Interviewer: The target is a bacterial protein, transcription regulator PadR N-terminal domain-containing protein, with this sequence: MTTGQIAREIHLAFWKVHILHHAEERPIYGQWLLEELRRHGFHVSPGTLYPLLARMSADGWLRAASRSKAPASPKARREFVLTARGARALTELRQQVDELHREVVREAKTKR

The starting minibinder is: SGSMRKIIKRLVEALREALRKLAKKYGVDAEELEKVVDDLEKLAEKLESEEPQRVFAIGLLALIKTVKSH

Here is the predicted structure of the unmutated complex.
Amino acid sequence: MTTGQIAREIHLAFWKVHILHHAEERPIYGQWLLEELRRHGFHVSPGTLYPLLARMSADGWLRAASRSKAPASPKARREFVLTARGARALTELRQQVDELHREVVREAKTKR
Amino acid sequence: SGSMRKIIKRLVEALREALRKLAKKYGVDAEELEKVVDDLEKLAEKLESEEPQRVFAIGLLALIKTVKSH
Repeated sequence: MTTGQIAREIHLAFWKVHILHHAEERPIYGQWLLEELRRHGFHVSPGTLYPLLARMSADGWLRAASRSKAPASPKARREFVLTARGARALTELRQQVDELHREVVREAKTKR
Repeated sequence: SGSMRKIIKRLVEALREALRKLAKKYGVDAEELEKVVDDLEKLAEKLESEEPQRVFAIGLLALIKTVKSH
């Protein structure tokens, strides 16, 4: 395993959480997600993001939901929605962060 | 004010430690991995409200778990 491979895995793991977070609120699609990640300073290419979405779908975190396949439109936008498995994974991570947050808040109250 | 910033700081430090151990274990360049963590910390400093900070913290935790699984 090379340094470059490890760095890429770090970034991919981080993107996965942001993808799950946004998918919980609404169906997501690649172009919107690229723009949303860029707003937060994350520079990811379509060539990286679209395979990641497909893999997350294959792994059961997301599922593809084709919308807007209107006869007059030659373009179909691939949208993804959160699965129950994806939602459970996100909930578990949130619980751990919330526990840390409560601990930090309790410490601040008791240091007086 | 910044209880979520405190959590992020703790998680960044934990990530640095986990990556240093991984770099030593596999003999890879720790300097490049440190730059990745530095970039993440810099992004976190730009976040001004609790919700994006919380999402960032969740991401750091998932990342630490991934690194430790290697």

Designer: All structures and binding effects here are computed rather than measured, so they may be mistaken.

Interviewer: What's your verdict on E32Q in the binder: a help, a hindrance, or neither?

Designer: Neither, by the prediction. Glutamate and glutamine both rest against the target's T3 from helix 2, so the negative charge seems dispensable. The starting design remains our reference, the best design so far and the one each candidate is built on.

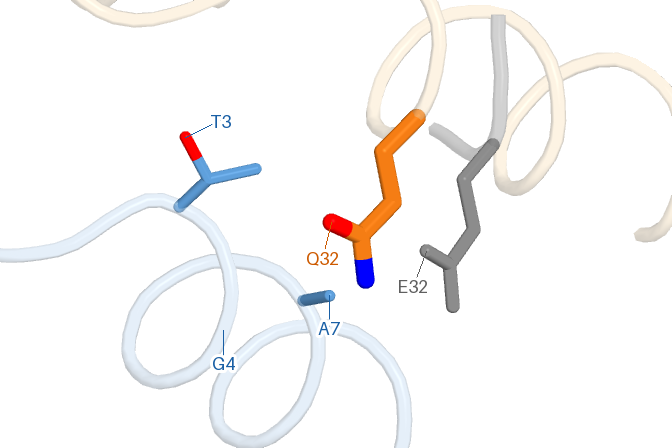
E32Q beside target T3, G4 and A7, with the old side chain gray, the new one orange and target residues blue. Each close-up shows one of several predicted models, with close polar atoms joined by dashes; the discussion ignores those that don't recur across predictions.

Interviewer: Will the target be bound less tightly after E50D/H70R?

Designer: Yes, far less tightly, the prediction says. In the reference, E50 in helix 3 just grazes target H101, and the terminal H70 grazes target M1 and E9. The candidate has no reliable placement on the target. Such faint contacts don't explain the loss, and neither replacement can be singled out.

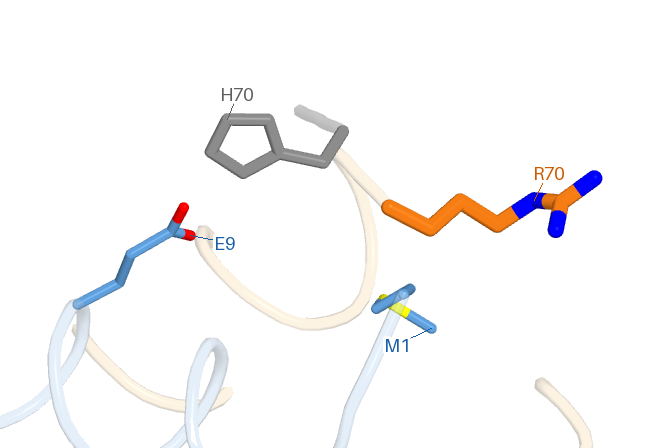
H70R with target M1 and E9.

Interviewer: What's the likely effect of L43I?

Designer: Likely no real change. Either side chain in helix 2 meets F42 in a target loop, and binder L61 picks up target V97. Moving the branch on an equally sized hydrocarbon seems to matter little here.

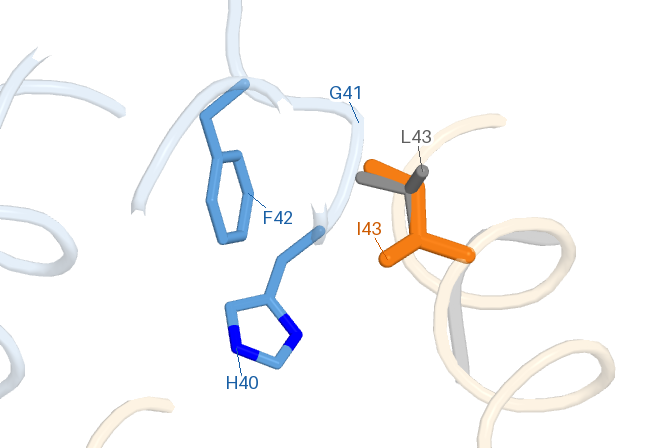
L43I beside target H40, G41 and F42.

Interviewer: Would you expect R54T to loosen this binder's hold?

Designer: No, I'd expect about the same hold. R54 in helix 3 forms a salt bridge with target D98 but also sits near the positive target R94. Threonine makes no lasting contact, so losing an attraction and a repulsion together may cancel out.

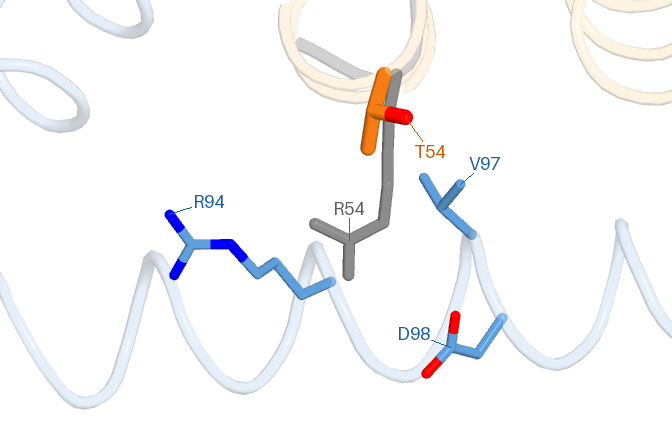
R54T with target R94, V97 and D98.

Interviewer: Is V55T/H70W a help, a hindrance, or neither?

Designer: Neither, really, as modelled. V55 in helix 3 lies against target H18 and H21, while the more polar threonine only brushes V17 and H18. At the binder's end, tryptophan makes fuller contact with target M1 and E9, and binder R54 is no longer close to target R94. Gains may offset losses, but the pair can't show that.

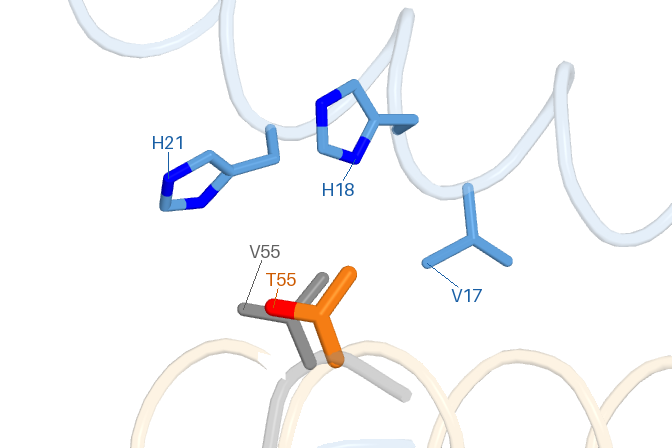
V55T near target V17, H18 and H21.

Interviewer: Will binding be less tight after E32L?

Designer: Yes, predicted binding is far weaker. Glutamate touches target T3, whereas the leucine candidate finds no convincing bound arrangement. Since glutamine is tolerated, I infer that this position prefers a polar side chain, charged or not.

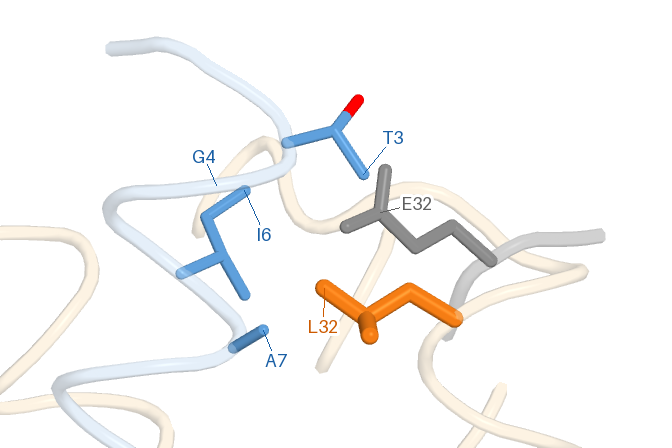
E32L laid onto the reference pose, with target T3, G4, I6 and A7.

Interviewer: What effect is I7L/V28L likely to have?

Designer: A large predicted gain in binding, and this candidate becomes the reference. In the loop after helix 1, V28 touches target T3 and I6, and the longer leucine also reaches M1 and T2. In helix 1, L7 keeps isoleucine's contacts with target L100 and H101 but drops V104. Binder D29 also settles against target T3, and binder L61 against target V97. Better coverage of the target's N-terminus is a plausible reason, though the credit belongs to the pair.

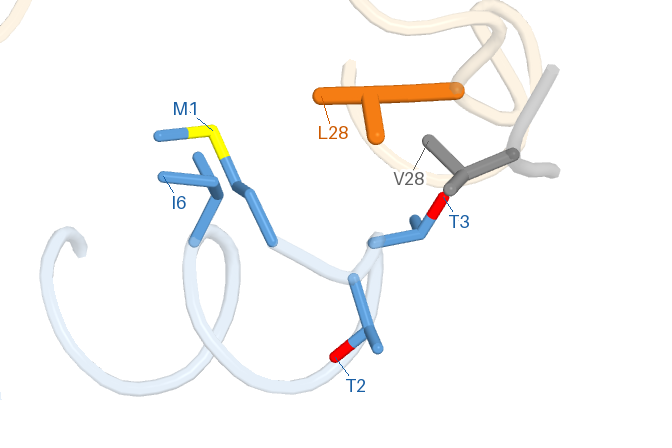
V28L with target M1, T2, T3 and I6.

Interviewer: Would you expect R54K to loosen the hold?

Designer: No, the modelled hold is essentially unchanged. Like arginine, lysine pairs with target D98 while lying against the similarly charged R94. The same balance of charges apparently persists, and the reference keeps arginine.

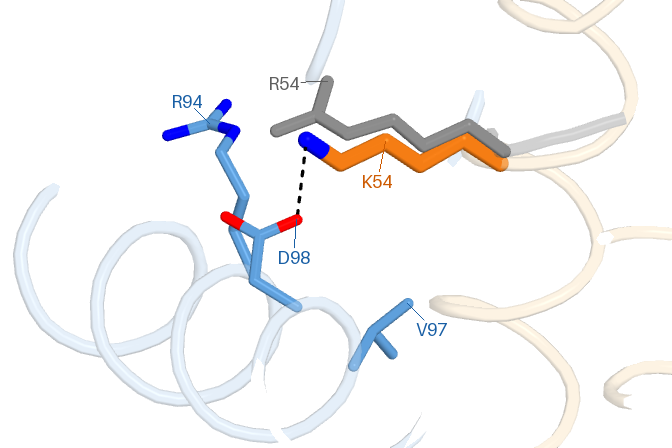
R54K beside target R94, V97 and D98.

Interviewer: Could you give me your verdict on L60F?

Designer: A help to predicted binding, and it is carried forward. L60 in helix 3 has no consistent contact with the target, but phenylalanine reaches target F14, where the larger aromatic ring probably covers more hydrophobic surface. Binder L43, F56 and L63 gain contacts with target G41, H18 and F14 respectively, while binder L28 loses target T3.

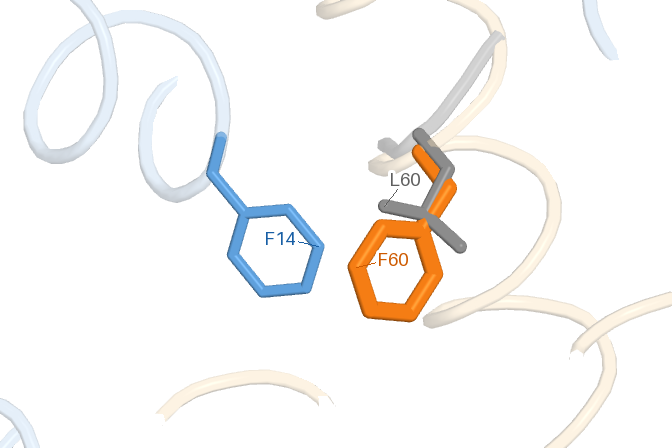
L60F with target F14.

Interviewer: On this reference, will the target be bound less tightly after E32Q?

Designer: No, about equally tightly in the prediction. Glutamine again keeps the contact with target T3. Binder L28 regains T3 and binder L40 meets target W15, but those additions bring no clear benefit, so E32 stays.

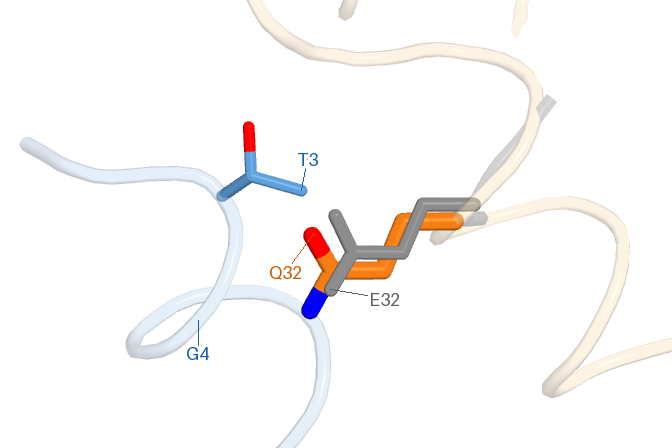
E32Q next to target T3 and G4.

Interviewer: What's the likely effect of A57F?

Designer: A large loss in predicted binding. Both alanine and phenylalanine touch target V97 from helix 3, but over in helix 2, binder L33, V36 and L43 lose target A7, H11 and G41 respectively. My inference is that the ring lacks room and shifts the binder, weakening contacts elsewhere.

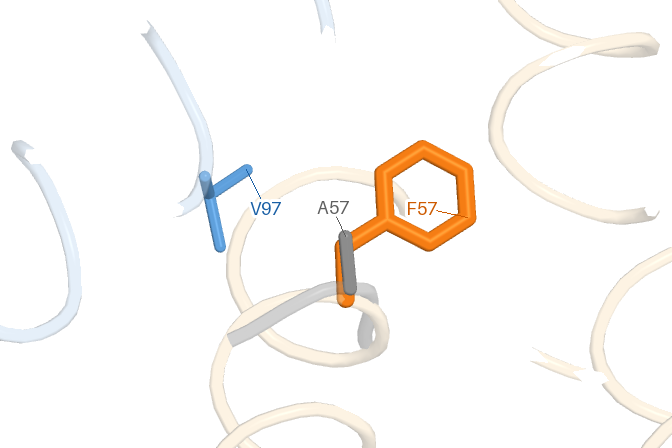
A57F beside target V97.

Interviewer: Would S3L loosen the binder's grip?

Designer: No, the computed grip is much the same. S3 in helix 1 hydrogen-bonds to target H101, while leucine leans on target V104 and V105 instead. It looks like an even trade of a polar contact for nonpolar ones.

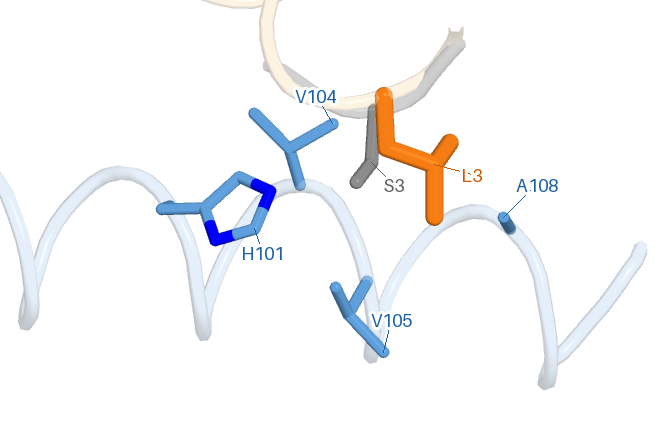
S3L with target H101, V104, V105 and A108.

Interviewer: And L7F/F60Y: help, hindrance, or neither?

Designer: A hindrance, as predicted. F7 adds target V97 and V104 to leucine's L100 and H101, and Y60 still meets target F14. The wider contact doesn't explain the loss. The ring at 7 might crowd its site, or tyrosine's hydroxyl might be costly to bury, but I can't separate them.

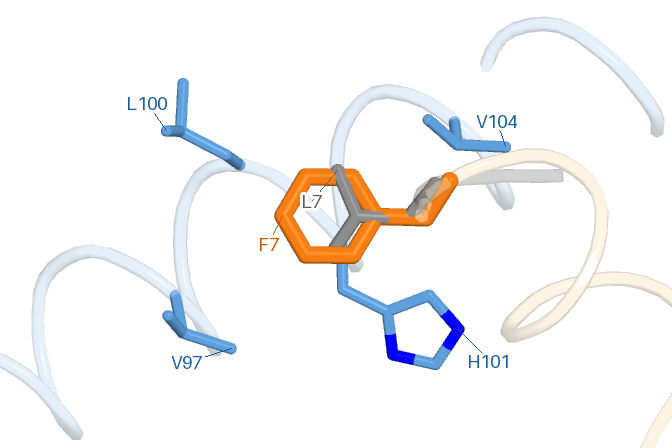
L7F among target V97, L100, H101 and V104.

Interviewer: Will the target be held less tightly after I58V?

Designer: No, about as tightly, by the computation. Valine in helix 3 retains isoleucine's contacts with target V17, L93, R94 and V97, so this patch seems to tolerate a slightly smaller hydrophobic residue. Elsewhere, binder L28 regains target T3 and binder H70 loses target M1.

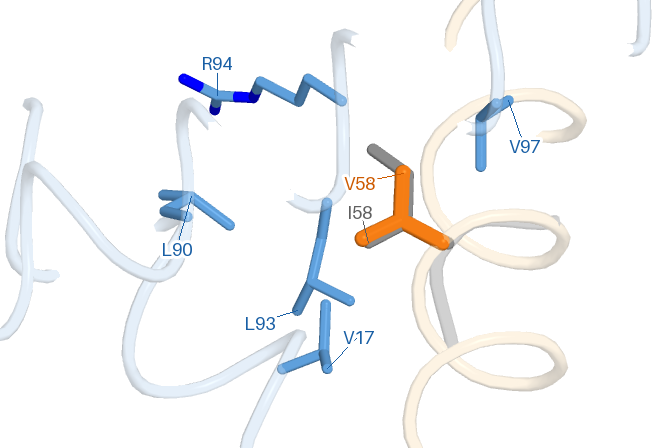
I58V with target V17, L90, L93, R94 and V97.

Interviewer: What is E51N likely to do?

Designer: It is predicted to weaken binding greatly. E51 in helix 3 only skims target H21, yet with asparagine the complex has no dependable geometry. The contacts don't account for that. Asparagine's poorer fit to helices or the missing charge could contribute, but both are guesses.

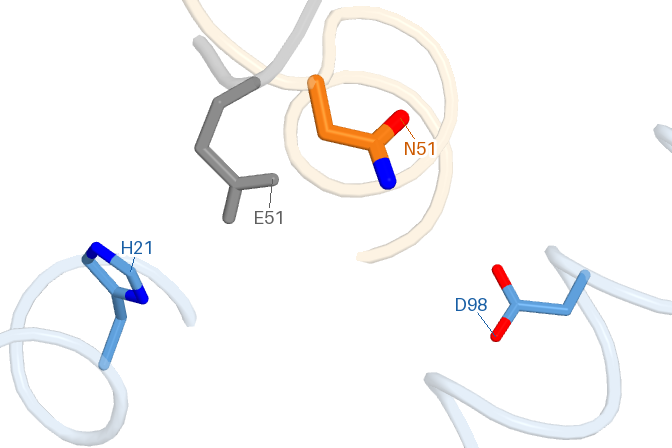
E51N laid onto the reference pose, with target H21 and D98.

Interviewer: Would you expect L43H/G59L to loosen the hold?

Designer: Yes, the predicted hold loosens. L43 touches target G41, whereas histidine hydrogen-bonds to the target's H40 backbone and rests on F42. G59 in helix 3 scarcely reaches target F14 and V17, and leucine presses against both. Meanwhile binder V55 and F56 lose target H18, and binder I58 loses target V17. Bulk at 59 may prop the helix away, although the histidine could share the blame.

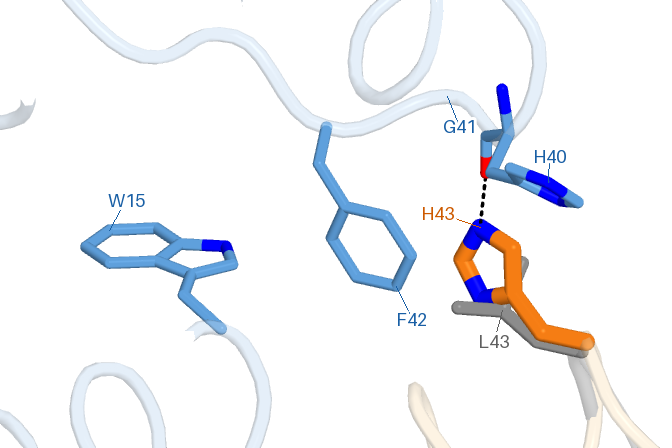
L43H near target W15, H40, G41 and F42.

Interviewer: What's your verdict on S3N?

Designer: Neither help nor hindrance in the prediction. Asparagine gives up serine's hydrogen bond to target H101 and lies against V104 and V105, as leucine does. That bond appears optional, and the reference is unchanged.

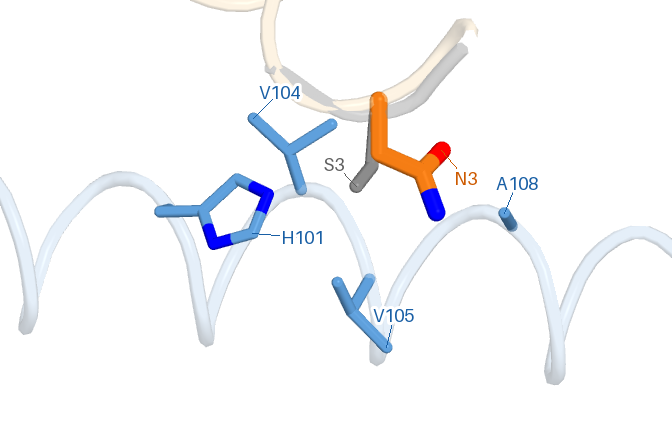
S3N beside target H101, V104, V105 and A108.

Interviewer: Will the target be bound less tightly after V36F?

Designer: Yes, I'd expect far less tightly. V36 in helix 2 nestles against target I10 and H11. The phenylalanine candidate can't be placed with confidence, so its contacts are unknown, but a ring is probably too large for the space between these helices.

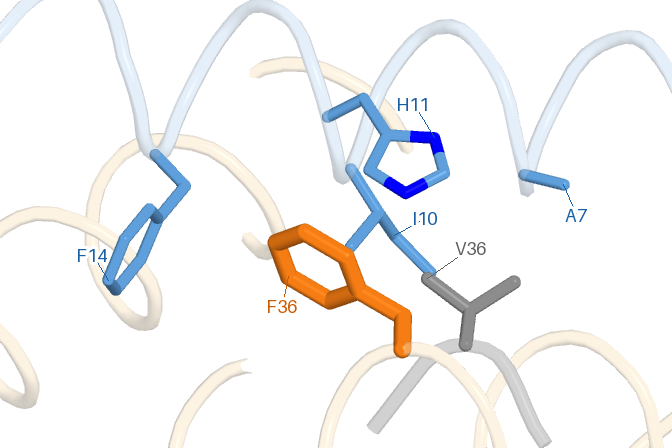
V36F laid onto the reference pose, with target A7, I10, H11 and F14.

Interviewer: What's the likely effect of I58M/L63A?

Designer: A predicted gain in binding, making this the new reference. Methionine keeps isoleucine's contacts with target V17, L93, R94 and V97 and extends to L90. Further along helix 3, L63 sits against target I10 and F14, while alanine only brushes I10, A13 and F14. Binder M4 gains a backbone hydrogen bond with target H101 and binder T66 meets target E9, though binder A62 and K65 lose target L93. A longer, flexible chain at 58 and less bulk at 63 may let the helix seat better, but neither replacement is seen alone.

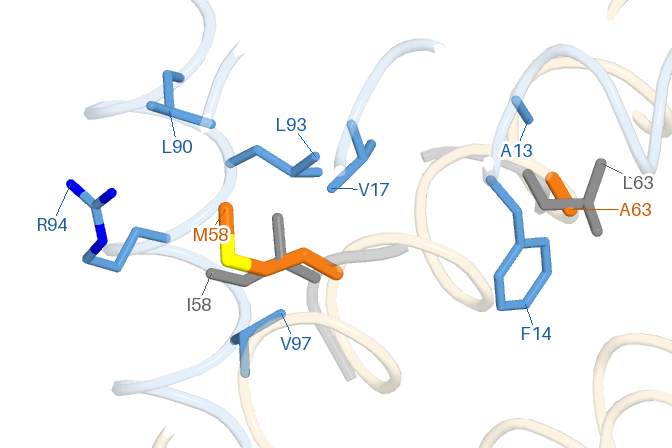
I58M/L63A with target A13, F14, V17, L90, L93, R94 and V97.

Interviewer: Which design comes out best overall?

Designer: The one carrying I7L/V28L/I58M/L60F/L63A. It is predicted to bind far better than the start, with a confidently modelled interface. Its sequence is: SGSMRKLIKRLVEALREALRKLAKKYGLDAEELEKVVDDLEKLAEKLESEEPQRVFAMGFLAAIKTVKSH

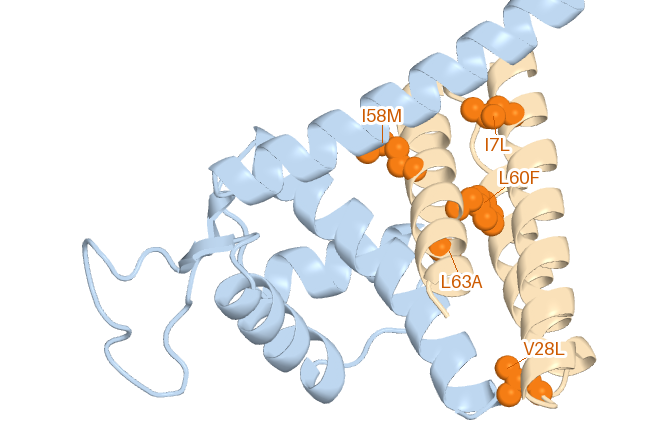
The whole final complex, with the target pale blue, the binder pale orange and side chains that differ from the start as orange spheres.

Interviewer: So what does this target want from a binder?

Designer: The predictions favor a broad hydrophobic face with carefully sized side chains. Binder L7 covers target L100, H101 and V104, while binder A57, M58 and L61 cover the patch around target L93 and V97. Binder L40 and the aromatic F56 and F60 gather around target F14, and binder L28 reaches the target's N-terminus. Of the retained replacements, only phenylalanine at 60 shows a benefit alone. The leucines at 7 and 28 are favored as a pair, as are methionine at 58 and alanine at 63.

Polar contacts complete the interface, including binder R10 with target E107 and binder K65 with target Q96, though no candidate probes those. Binder positions 3 and 54 tolerate varied side chains, 43 accepts leucine or isoleucine, and 32 accepts glutamate or glutamine.

The predictions favor keeping E51 and compact residues at 36 and 57, avoiding phenylalanine at those two positions and leucine at 32. They also disfavor the pairs E50D/H70R, L7F/F60Y and L43H/G59L. Added bulk seems to pay where it reaches uncovered target surface, and to cost where the helices already sit close.